# Reshaping an antibody against 5-hydroxyisourate hydrolase

We begin with an antibody Fv that sits across the strands and neighbouring loops of a bacterial 5-hydroxyisourate hydrolase.

Target: MAGITTHVLDTDRGRPAAGVRIDFSVLDNGQWRLIKSVVTNADGRTDGPLLPADKAETGQYQLEFHVDQYFQSRPGTSEADIFIDNPVVRFAVFDAKQHYHVPMLCAPSSFTTYRGS

Starting design: VH: QVQLVQSGAEVKKPGSSVKVSCKASGYTFSLFSISWVRQAPGQGLEYLGIIDILKDTTNYNEKFKGRVTITADKSTSTAYMELSSLRSEDTAVYYCARDIPVGVRGQGPLDVWGQGTMVTVSS VL: DVVMTQSPLSLPVTLGQPASISCRSSQSLRLGNLPDWLYWFQQRPGQSPRRLIYEASNRDSGVPDRFSGSGSGTDFTLKISRVEAEDVGVYYCMQSFESPRTFGQGTKLEIK

A model of the two together, with the target as the first chain:
Amino acid sequence: MAGITTHVLDTDRGRPAAGVRIDFSVLDNGQWRLIKSVVTNADGRTDGPLLPADKAETGQYQLEFHVDQYFQSRPGTSEADIFIDNPVVRFAVFDAKQHYHVPMLCAPSSFTTYRGS
Amino acid sequence: QVQLVQSGAEVKKPGSSVKVSCKASGYTFSLFSISWVRQAPGQGLEYLGIIDILKDTTNYNEKFKGRVTITADKSTSTAYMELSSLRSEDTAVYYCARDIPVGVRGQGPLDVWGQGTMVTVSS
Amino acid sequence: DVVMTQSPLSLPVTLGQPASISCRSSQSLRLGNLPDWLYWFQQRPGQSPRRLIYEASNRDSGVPDRFSGSGSGTDFTLKISRVEAEDVGVYYCMQSFESPRTFGQGTKLEIK
Repeated sequence: MAGITTHVLDTDRGRPAAGVRIDFSVLDNGQWRLIKSVVTNADGRTDGPLLPADKAETGQYQLEFHVDQYFQSRPGTSEADIFIDNPVVRFAVFDAKQHYHVPMLCAPSSFTTYRGS
Repeated sequence: QVQLVQSGAEVKKPGSSVKVSCKASGYTFSLFSISWVRQAPGQGLEYLGIIDILKDTTNYNEKFKGRVTITADKSTSTAYMELSSLRSEDTAVYYCARDIPVGVRGQGPLDVWGQGTMVTVSS
Repeated sequence: DVVMTQSPLSLPVTLGQPASISCRSSQSLRLGNLPDWLYWFQQRPGQSPRRLIYEASNRDSGVPDRFSGSGSGTDFTLKISRVEAEDVGVYYCMQSFESPRTFGQGTKLEIK
């Protein structure tokens, strides 16, 4: 329940984005320290939480979604249509007992993220 | 199966260079990193550096900076480590190892290792 | 560089008995409650190293449950509850908190 999770959807094609690398970091003394990197599975999810509940900690975090490489490798995608670079989403965890779900809904020219449930 | 297969043993003269290859299979090479570690005969493990293949960035152990170069070729799924200005104390087994990411049960550095490449530096 | 100090360096053990290997770092490998950046490797004679434990206490896939990792911050322990003949080899801890990554000196486990 508690912890940090994500999900990547290819909204351009209406399906999960598999094979997206995500770099997950925490702010440590003004610098970003990598906790882990993951690659999304066939469902556009990670095989476990980015941070499990028993390791949850208050702080500032970021996710870097390598969607540019995903769209470049996606069949039928023109490089000229890829506008979005690799989005970085920074968020705060105020209460380590709460669940933080941070989905990435993306297309070559736009993205949306929010705190889901 | 994730595999890293390295090039064969080499015998080199002092002052020359060596380039060891590491061919990856069983996963999407371009999404990962490859680290290099060496082990002198009868000694422990010593970290050389890493290439993040996706970002095309490298980080080297300062002890070897200026002598070590790590590169990757995405089209052949092969990483390379080149060590220049060889000395007898560079005689070691050189390993490549896959670095990040999290799959099922595996997280963090050096989760899969190559078989090692013996480099002997002698006059 | 972060210095990793293992003890003992040589560990003769009777088959079926427990073994314990200590690893100390020259600085904390922990940030708050986040997982420690500490890893354990086994190198059997004539083989490449194999990762056993990630983030101080999590066993990798295929690692027998007689292996366990514990500790945090600067002091870490690898335990084998009942040593088997196949456990012979050299064990290394490694930190990944600061660049460059550094290994302990290794602990050679032998059956006596």

Numbering runs sequentially along each chain. In CDR-H2, heavy D52 forms a salt bridge with target R21, while heavy K55 pairs with target D23 and E64. CDR-H3 follows the target strand from K36 to V39. Light L34 rests among target V26, I35 and L51, and light E98 pairs with target R33.

All structures and outcomes here are computed, with nothing measured at the bench. Each step modifies the best design so far, which we call the template.

## Step 1

Heavy D52→S + heavy P101→L is predicted to be very damaging. Serine cannot keep the salt bridge to target R21, and leucine replaces a rigid ring lying against target S37, V38 and V39. Either could matter, but the variant cannot be placed reliably.

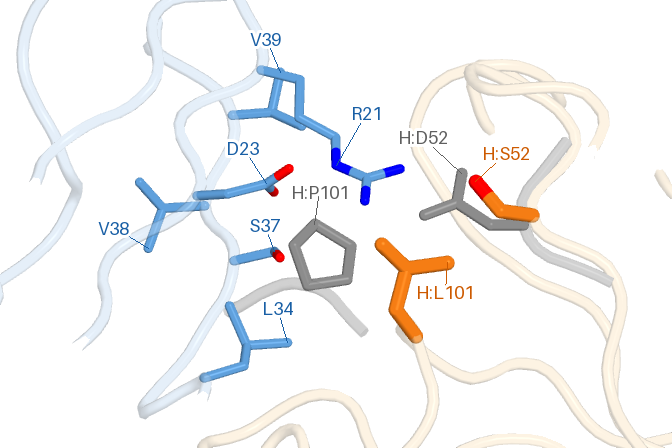
Heavy D52→S + heavy P101→L overlaid on the template near target R21 and S37, with old side chains gray, new ones orange and target residues blue. These views use one predicted model apiece and draw its polar contacts as dashes; the text goes by what most predictions agree on, which may be fewer bonds.

## Step 2

With light L31→R + light L34→E, predicted binding is far weaker. The first leucine touches target D28, and the second covers target V26, I35 and L51. No dependable pose emerges, but glutamate plausibly suits neither that greasy patch nor nearby target E57.

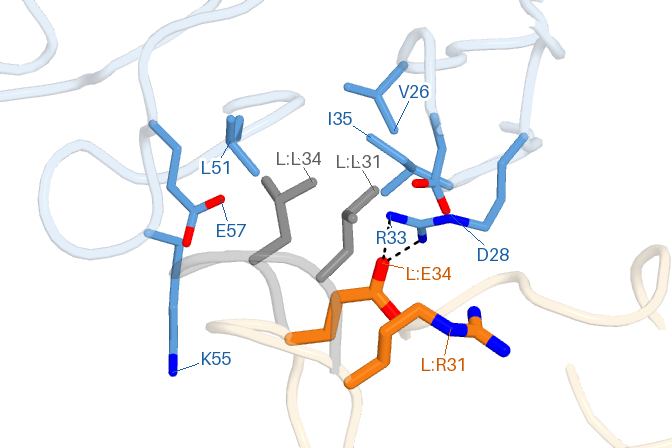
Light L31→R + light L34→E near target V26, D28, I35 and L51.

## Step 3

Heavy L31→A + light G32→S + light P35→R + light F97→Y ranks far worse. Alanine keeps its contacts and serine only grazes the target, but arginine loses proline's contact with target L51, and tyrosine lets go of target R33. The antibody shifts, breaking heavy K55's salt bridge to target E64. New contacts elsewhere apparently cannot compensate.

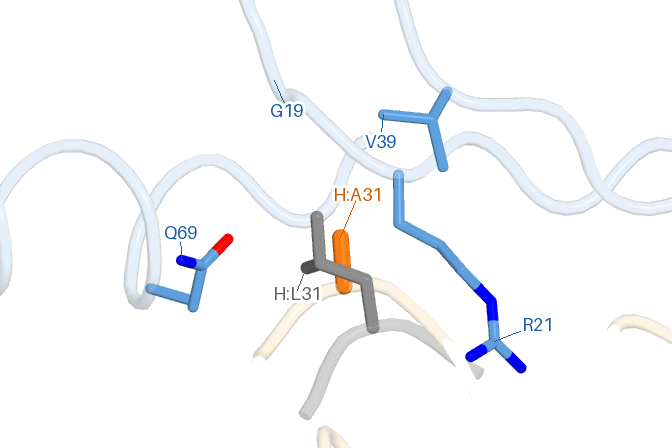
Heavy L31→A beside target R21, V39 and Q69.

## Step 4

Heavy F32→Y + heavy D52→F + heavy K55→F + light E98→T is expected to hurt badly. It removes the charges that pair with target R21, D23, E64 and R33, and the pose becomes uncertain. Neutral side chains probably leave this charged surface poorly matched.

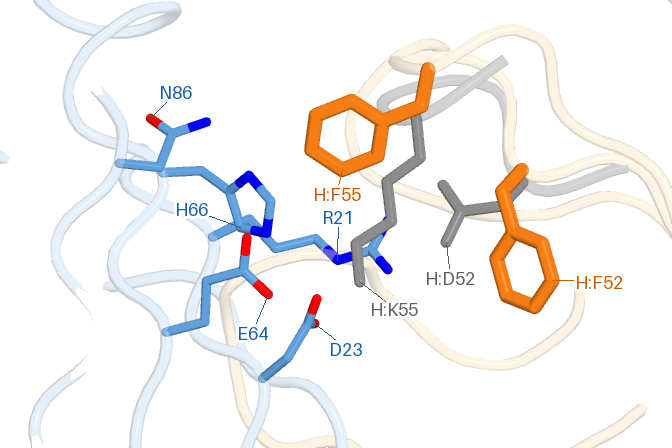
Heavy D52→F + heavy K55→F overlaid near target R21, D23 and E64.

## Step 5

Light L31→I + light R101→Y ranks better and becomes the template. Isoleucine touches target D28 as leucine does, and light position 101 has no lasting target contact before or after. Heavy P101 even loosens from target S37, so the contacts do not explain the gain.

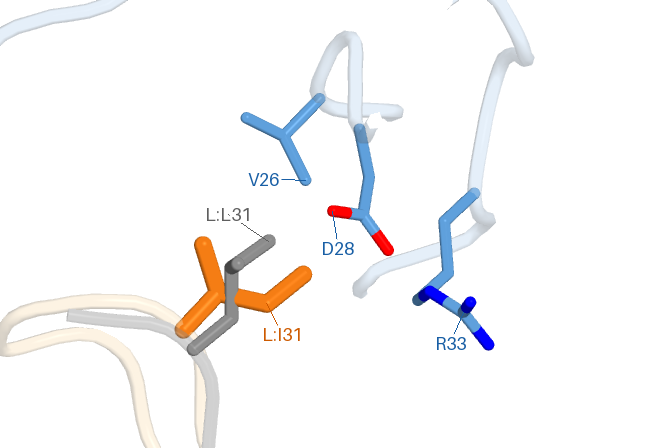
Light L31→I beside target V26, D28 and R33.

## Step 6

For heavy L31→G + heavy L54→Q + heavy K55→Q + light F97→E, predicted binding is much weaker. In the template, the leucines lean on target V39, H66 and Q69, lysine pairs with target D23 and E64, and phenylalanine covers target R33. Losing both packing and charge may be why no convincing pose remains.

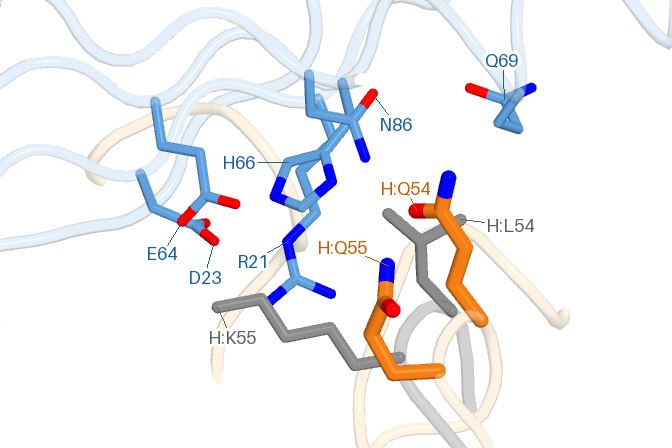
Heavy L54→Q + heavy K55→Q overlaid near target D23, E64 and H66.

## Step 7

Heavy I100→Q + heavy P101→E + heavy V102→F is predicted to be advantageous, and we carry it forward. Glutamine and glutamate only brush the target. Where valine touches target V39, phenylalanine lies against target K36 and makes a backbone hydrogen bond with target S37. Better seating of CDR-H3 may explain the gain, though no substitution is isolated.

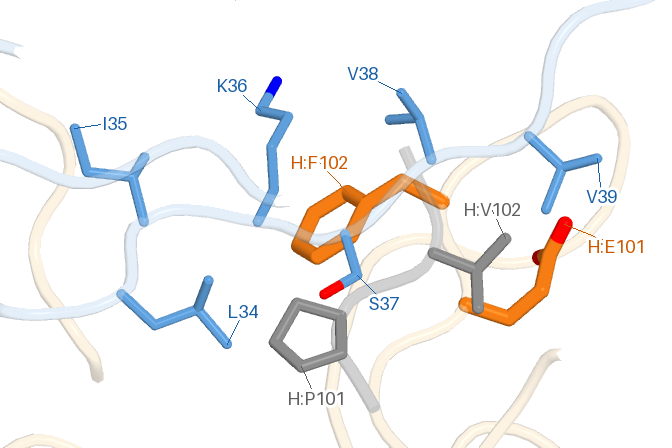
Heavy P101→E + heavy V102→F along target K36 to V39.

## Step 8

Heavy D52→F + light E98→T ranks far worse. These substitutions remove the acids paired with target R21 and R33, and the complex has no trustworthy arrangement. Unlike in step 4, heavy K55 remains, so its charge seems insufficient to rescue them.

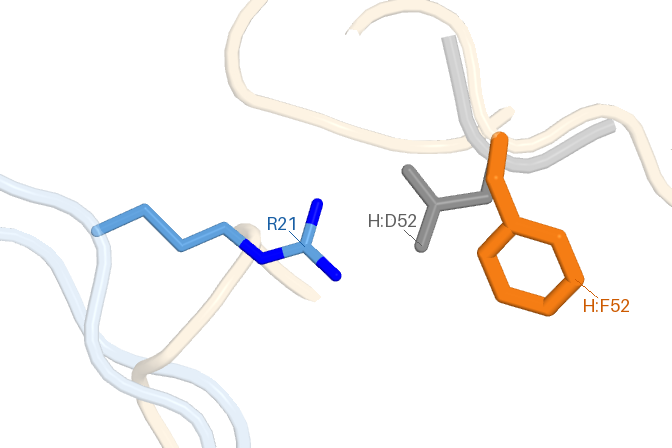
Heavy D52→F overlaid beside target R21.

## Step 9

Heavy F32→Y + heavy E101→P is expected to hurt. Either aromatic ring only skims target V39, while proline rests on target R21 and S37, making more contact than glutamate. The contacts offer no clear reason for the decline.

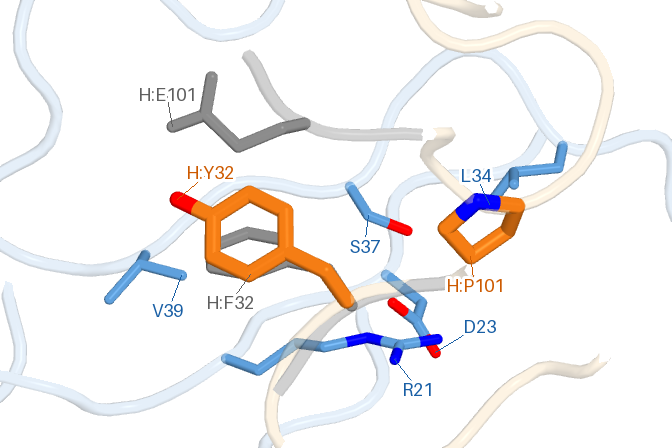
Heavy F32→Y + heavy E101→P near target R21, S37 and V39, with the template overlaid on the new pose.

## Step 10

Predicted binding is far weaker with heavy L54→W + light N33→D, and the pose is unresolved. Tryptophan may crowd leucine's place among target R21, H66 and Q69. Light N33 hydrogen-bonds to the backbone of target D54 and A56, and aspartate lacks its donor group while bringing negative charge to an acidic loop.

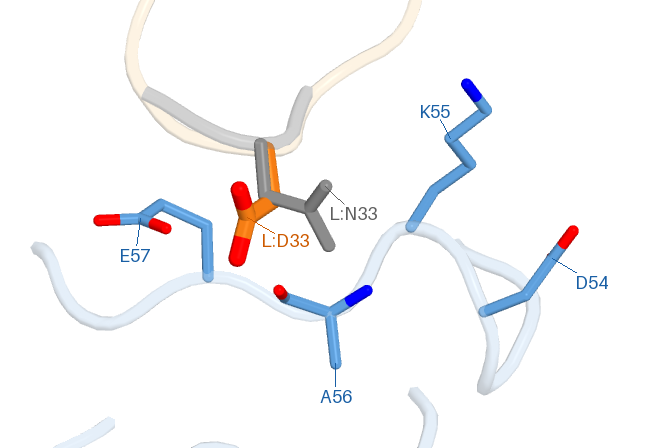
Light N33→D overlaid beside target D54 to E57.

## Step 11

Heavy D52→E + light R30→W is predicted to be severely damaging. Glutamate keeps the charge facing target R21, and tryptophan removes a like charge near target K55, yet no reliable pose results. Perhaps the salt bridge needs aspartate's shorter reach, or tryptophan is too bulky.

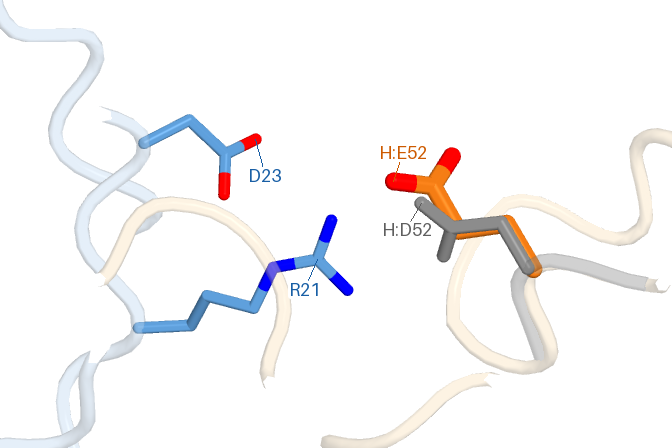
Heavy D52→E overlaid near target R21 and D23.

## Step 12

Heavy F32→Y + light I31→A + light N33→D + light W37→Y ranks much worse. Alanine offers target D28 less surface, asparagine's donor goes again, and so does the tryptophan that hydrogen-bonds to target L34's backbone. With the placement uncertain, a loosened CDR-L1 is only an inference.

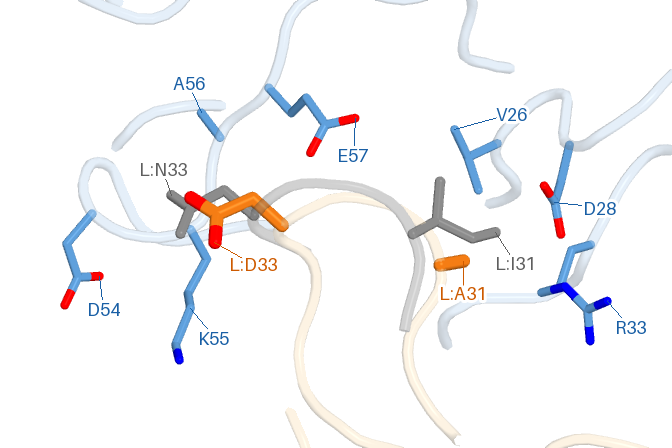
Light I31→A + light N33→D near target D28, D54 and A56.

## Step 13

With heavy I53→V + heavy Q100→G + heavy E101→P + heavy R105→E, predicted binding is stronger, giving us a new template. Of these, only proline steadily touches the target, along S37, V38 and V39. Heavy F102 adds a backbone hydrogen bond to target V39, and heavy V104 reaches target N41. Since proline also appears in step 9, context seems important: the adjacent glycine may let the loop settle.

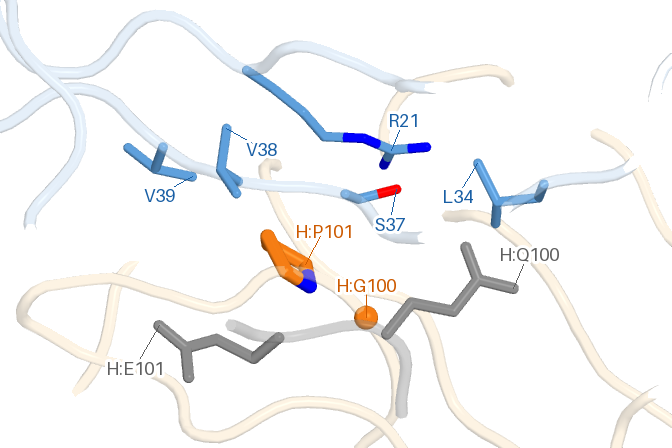
Heavy Q100→G + heavy E101→P near target R21 and S37 to V39.

## Step 14

Heavy G103→P + light F97→N is expected to hurt greatly. Asparagine trades aromatic packing against target R33 for another hydrogen bond. Heavy F102 loses its bond to target V39 and heavy V104 leaves target N41, possibly because proline restricts the loop's backbone.

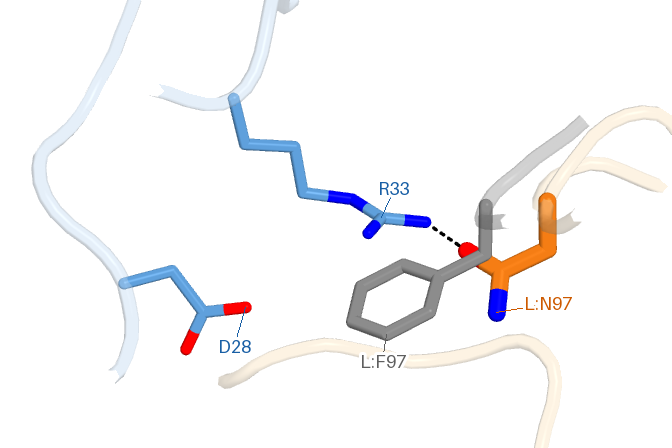
Light F97→N beside target D28 and R33.

## Step 15

Heavy F102→V + heavy G103→E + heavy E105→A ranks worse. Valine keeps the backbone bond to target S37 but loses target K36 and V39, while neither glutamate nor alanine holds a contact. CDR-H3 appears less well seated.

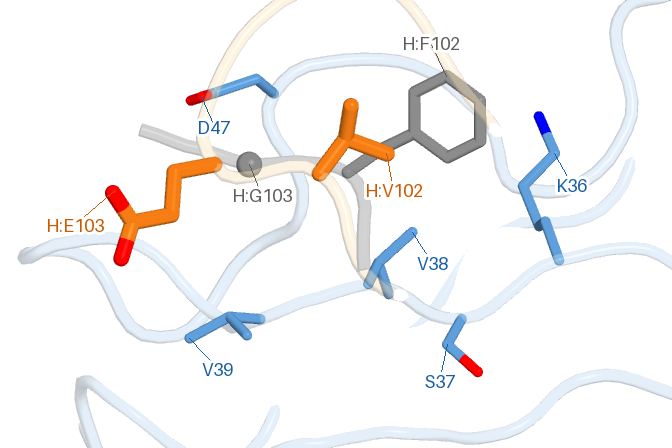
Heavy F102→V + heavy G103→E near target K36, S37, V39 and D47.

## Step 16

Heavy P101→F + light N33→W + light W37→F is predicted to be highly damaging. Heavy F101 takes over the bond to target S37, and heavy F102 loses its backbone pairing, suggesting that the loop slips. The new light rings still touch the target but forfeit hydrogen bonds to its backbone at L34, D54 and A56.

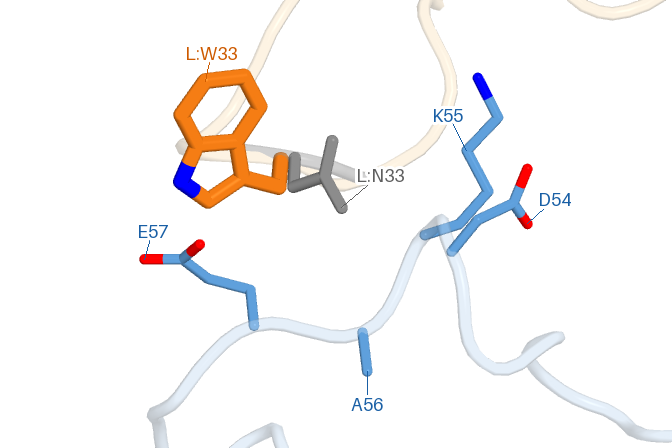
Light N33→W beside target D54 to E57.

## Step 17

Heavy F102→N + light L34→V leaves predicted binding far weaker. Asparagine preserves the backbone pairing but loses contact with target K36. Valine keeps only target I35 of leucine's partners, and light N33 loses its bonds to target D54 and A56. The longer leucine may help anchor its neighbours.

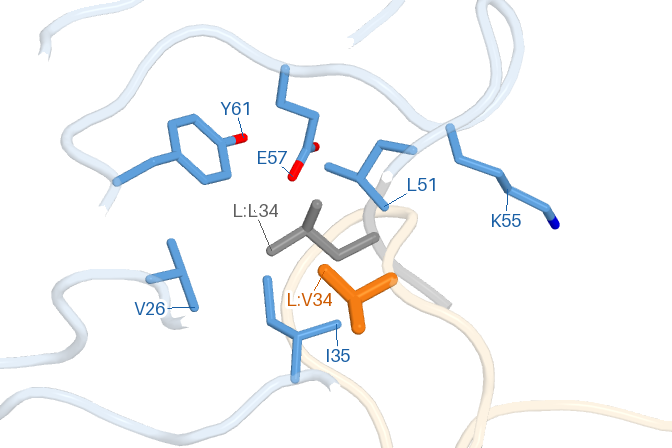
Light L34→V among target V26, I35, L51 and Y61.

## The resulting design

The best design comes from step 13 and ranks far better than the start. It carries heavy I53→V + heavy I100→G + heavy V102→F + heavy R105→E + light L31→I + light R101→Y.

Final design: VH: QVQLVQSGAEVKKPGSSVKVSCKASGYTFSLFSISWVRQAPGQGLEYLGIIDVLKDTTNYNEKFKGRVTITADKSTSTAYMELSSLRSEDTAVYYCARDGPFGVEGQGPLDVWGQGTMVTVSS VL: DVVMTQSPLSLPVTLGQPASISCRSSQSLRIGNLPDWLYWFQQRPGQSPRRLIYEASNRDSGVPDRFSGSGSGTDFTLKISRVEAEDVGVYYCMQSFESPYTFGQGTKLEIK

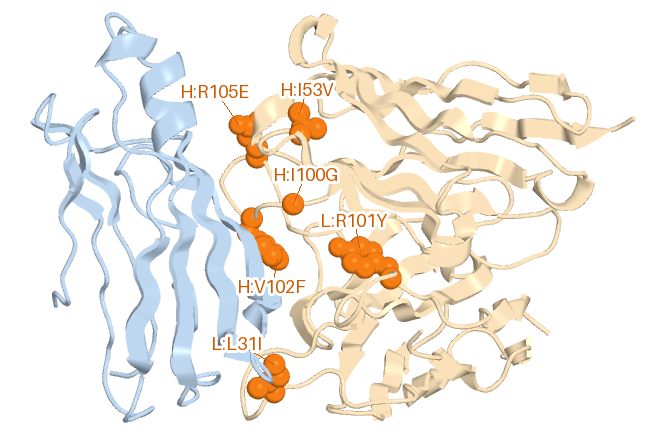
The final complex, with the target pale blue, the binder pale orange and side chains differing from the start as orange spheres.

## What this target wants

Because the substitutions come in groups, preferences at single positions are inferences. On the heavy chain, the predictions favor a short acid at 52 facing target R21, leucine at 54, and a positive charge at 55 facing target D23 and E64. They also favor heavy P101 and an aromatic F102, flanked by glycines, with the backbone paired to target S37 and V39.

On the light chain, they favor L34 and P35 against the hydrophobic patch, hydrogen-bond donors N33 and W37 facing the target's backbone, and aromatic F97 with acidic E98 around target R33.

They argue against removing those salt bridges or donors, charging or shrinking light L34, and replacing heavy G103.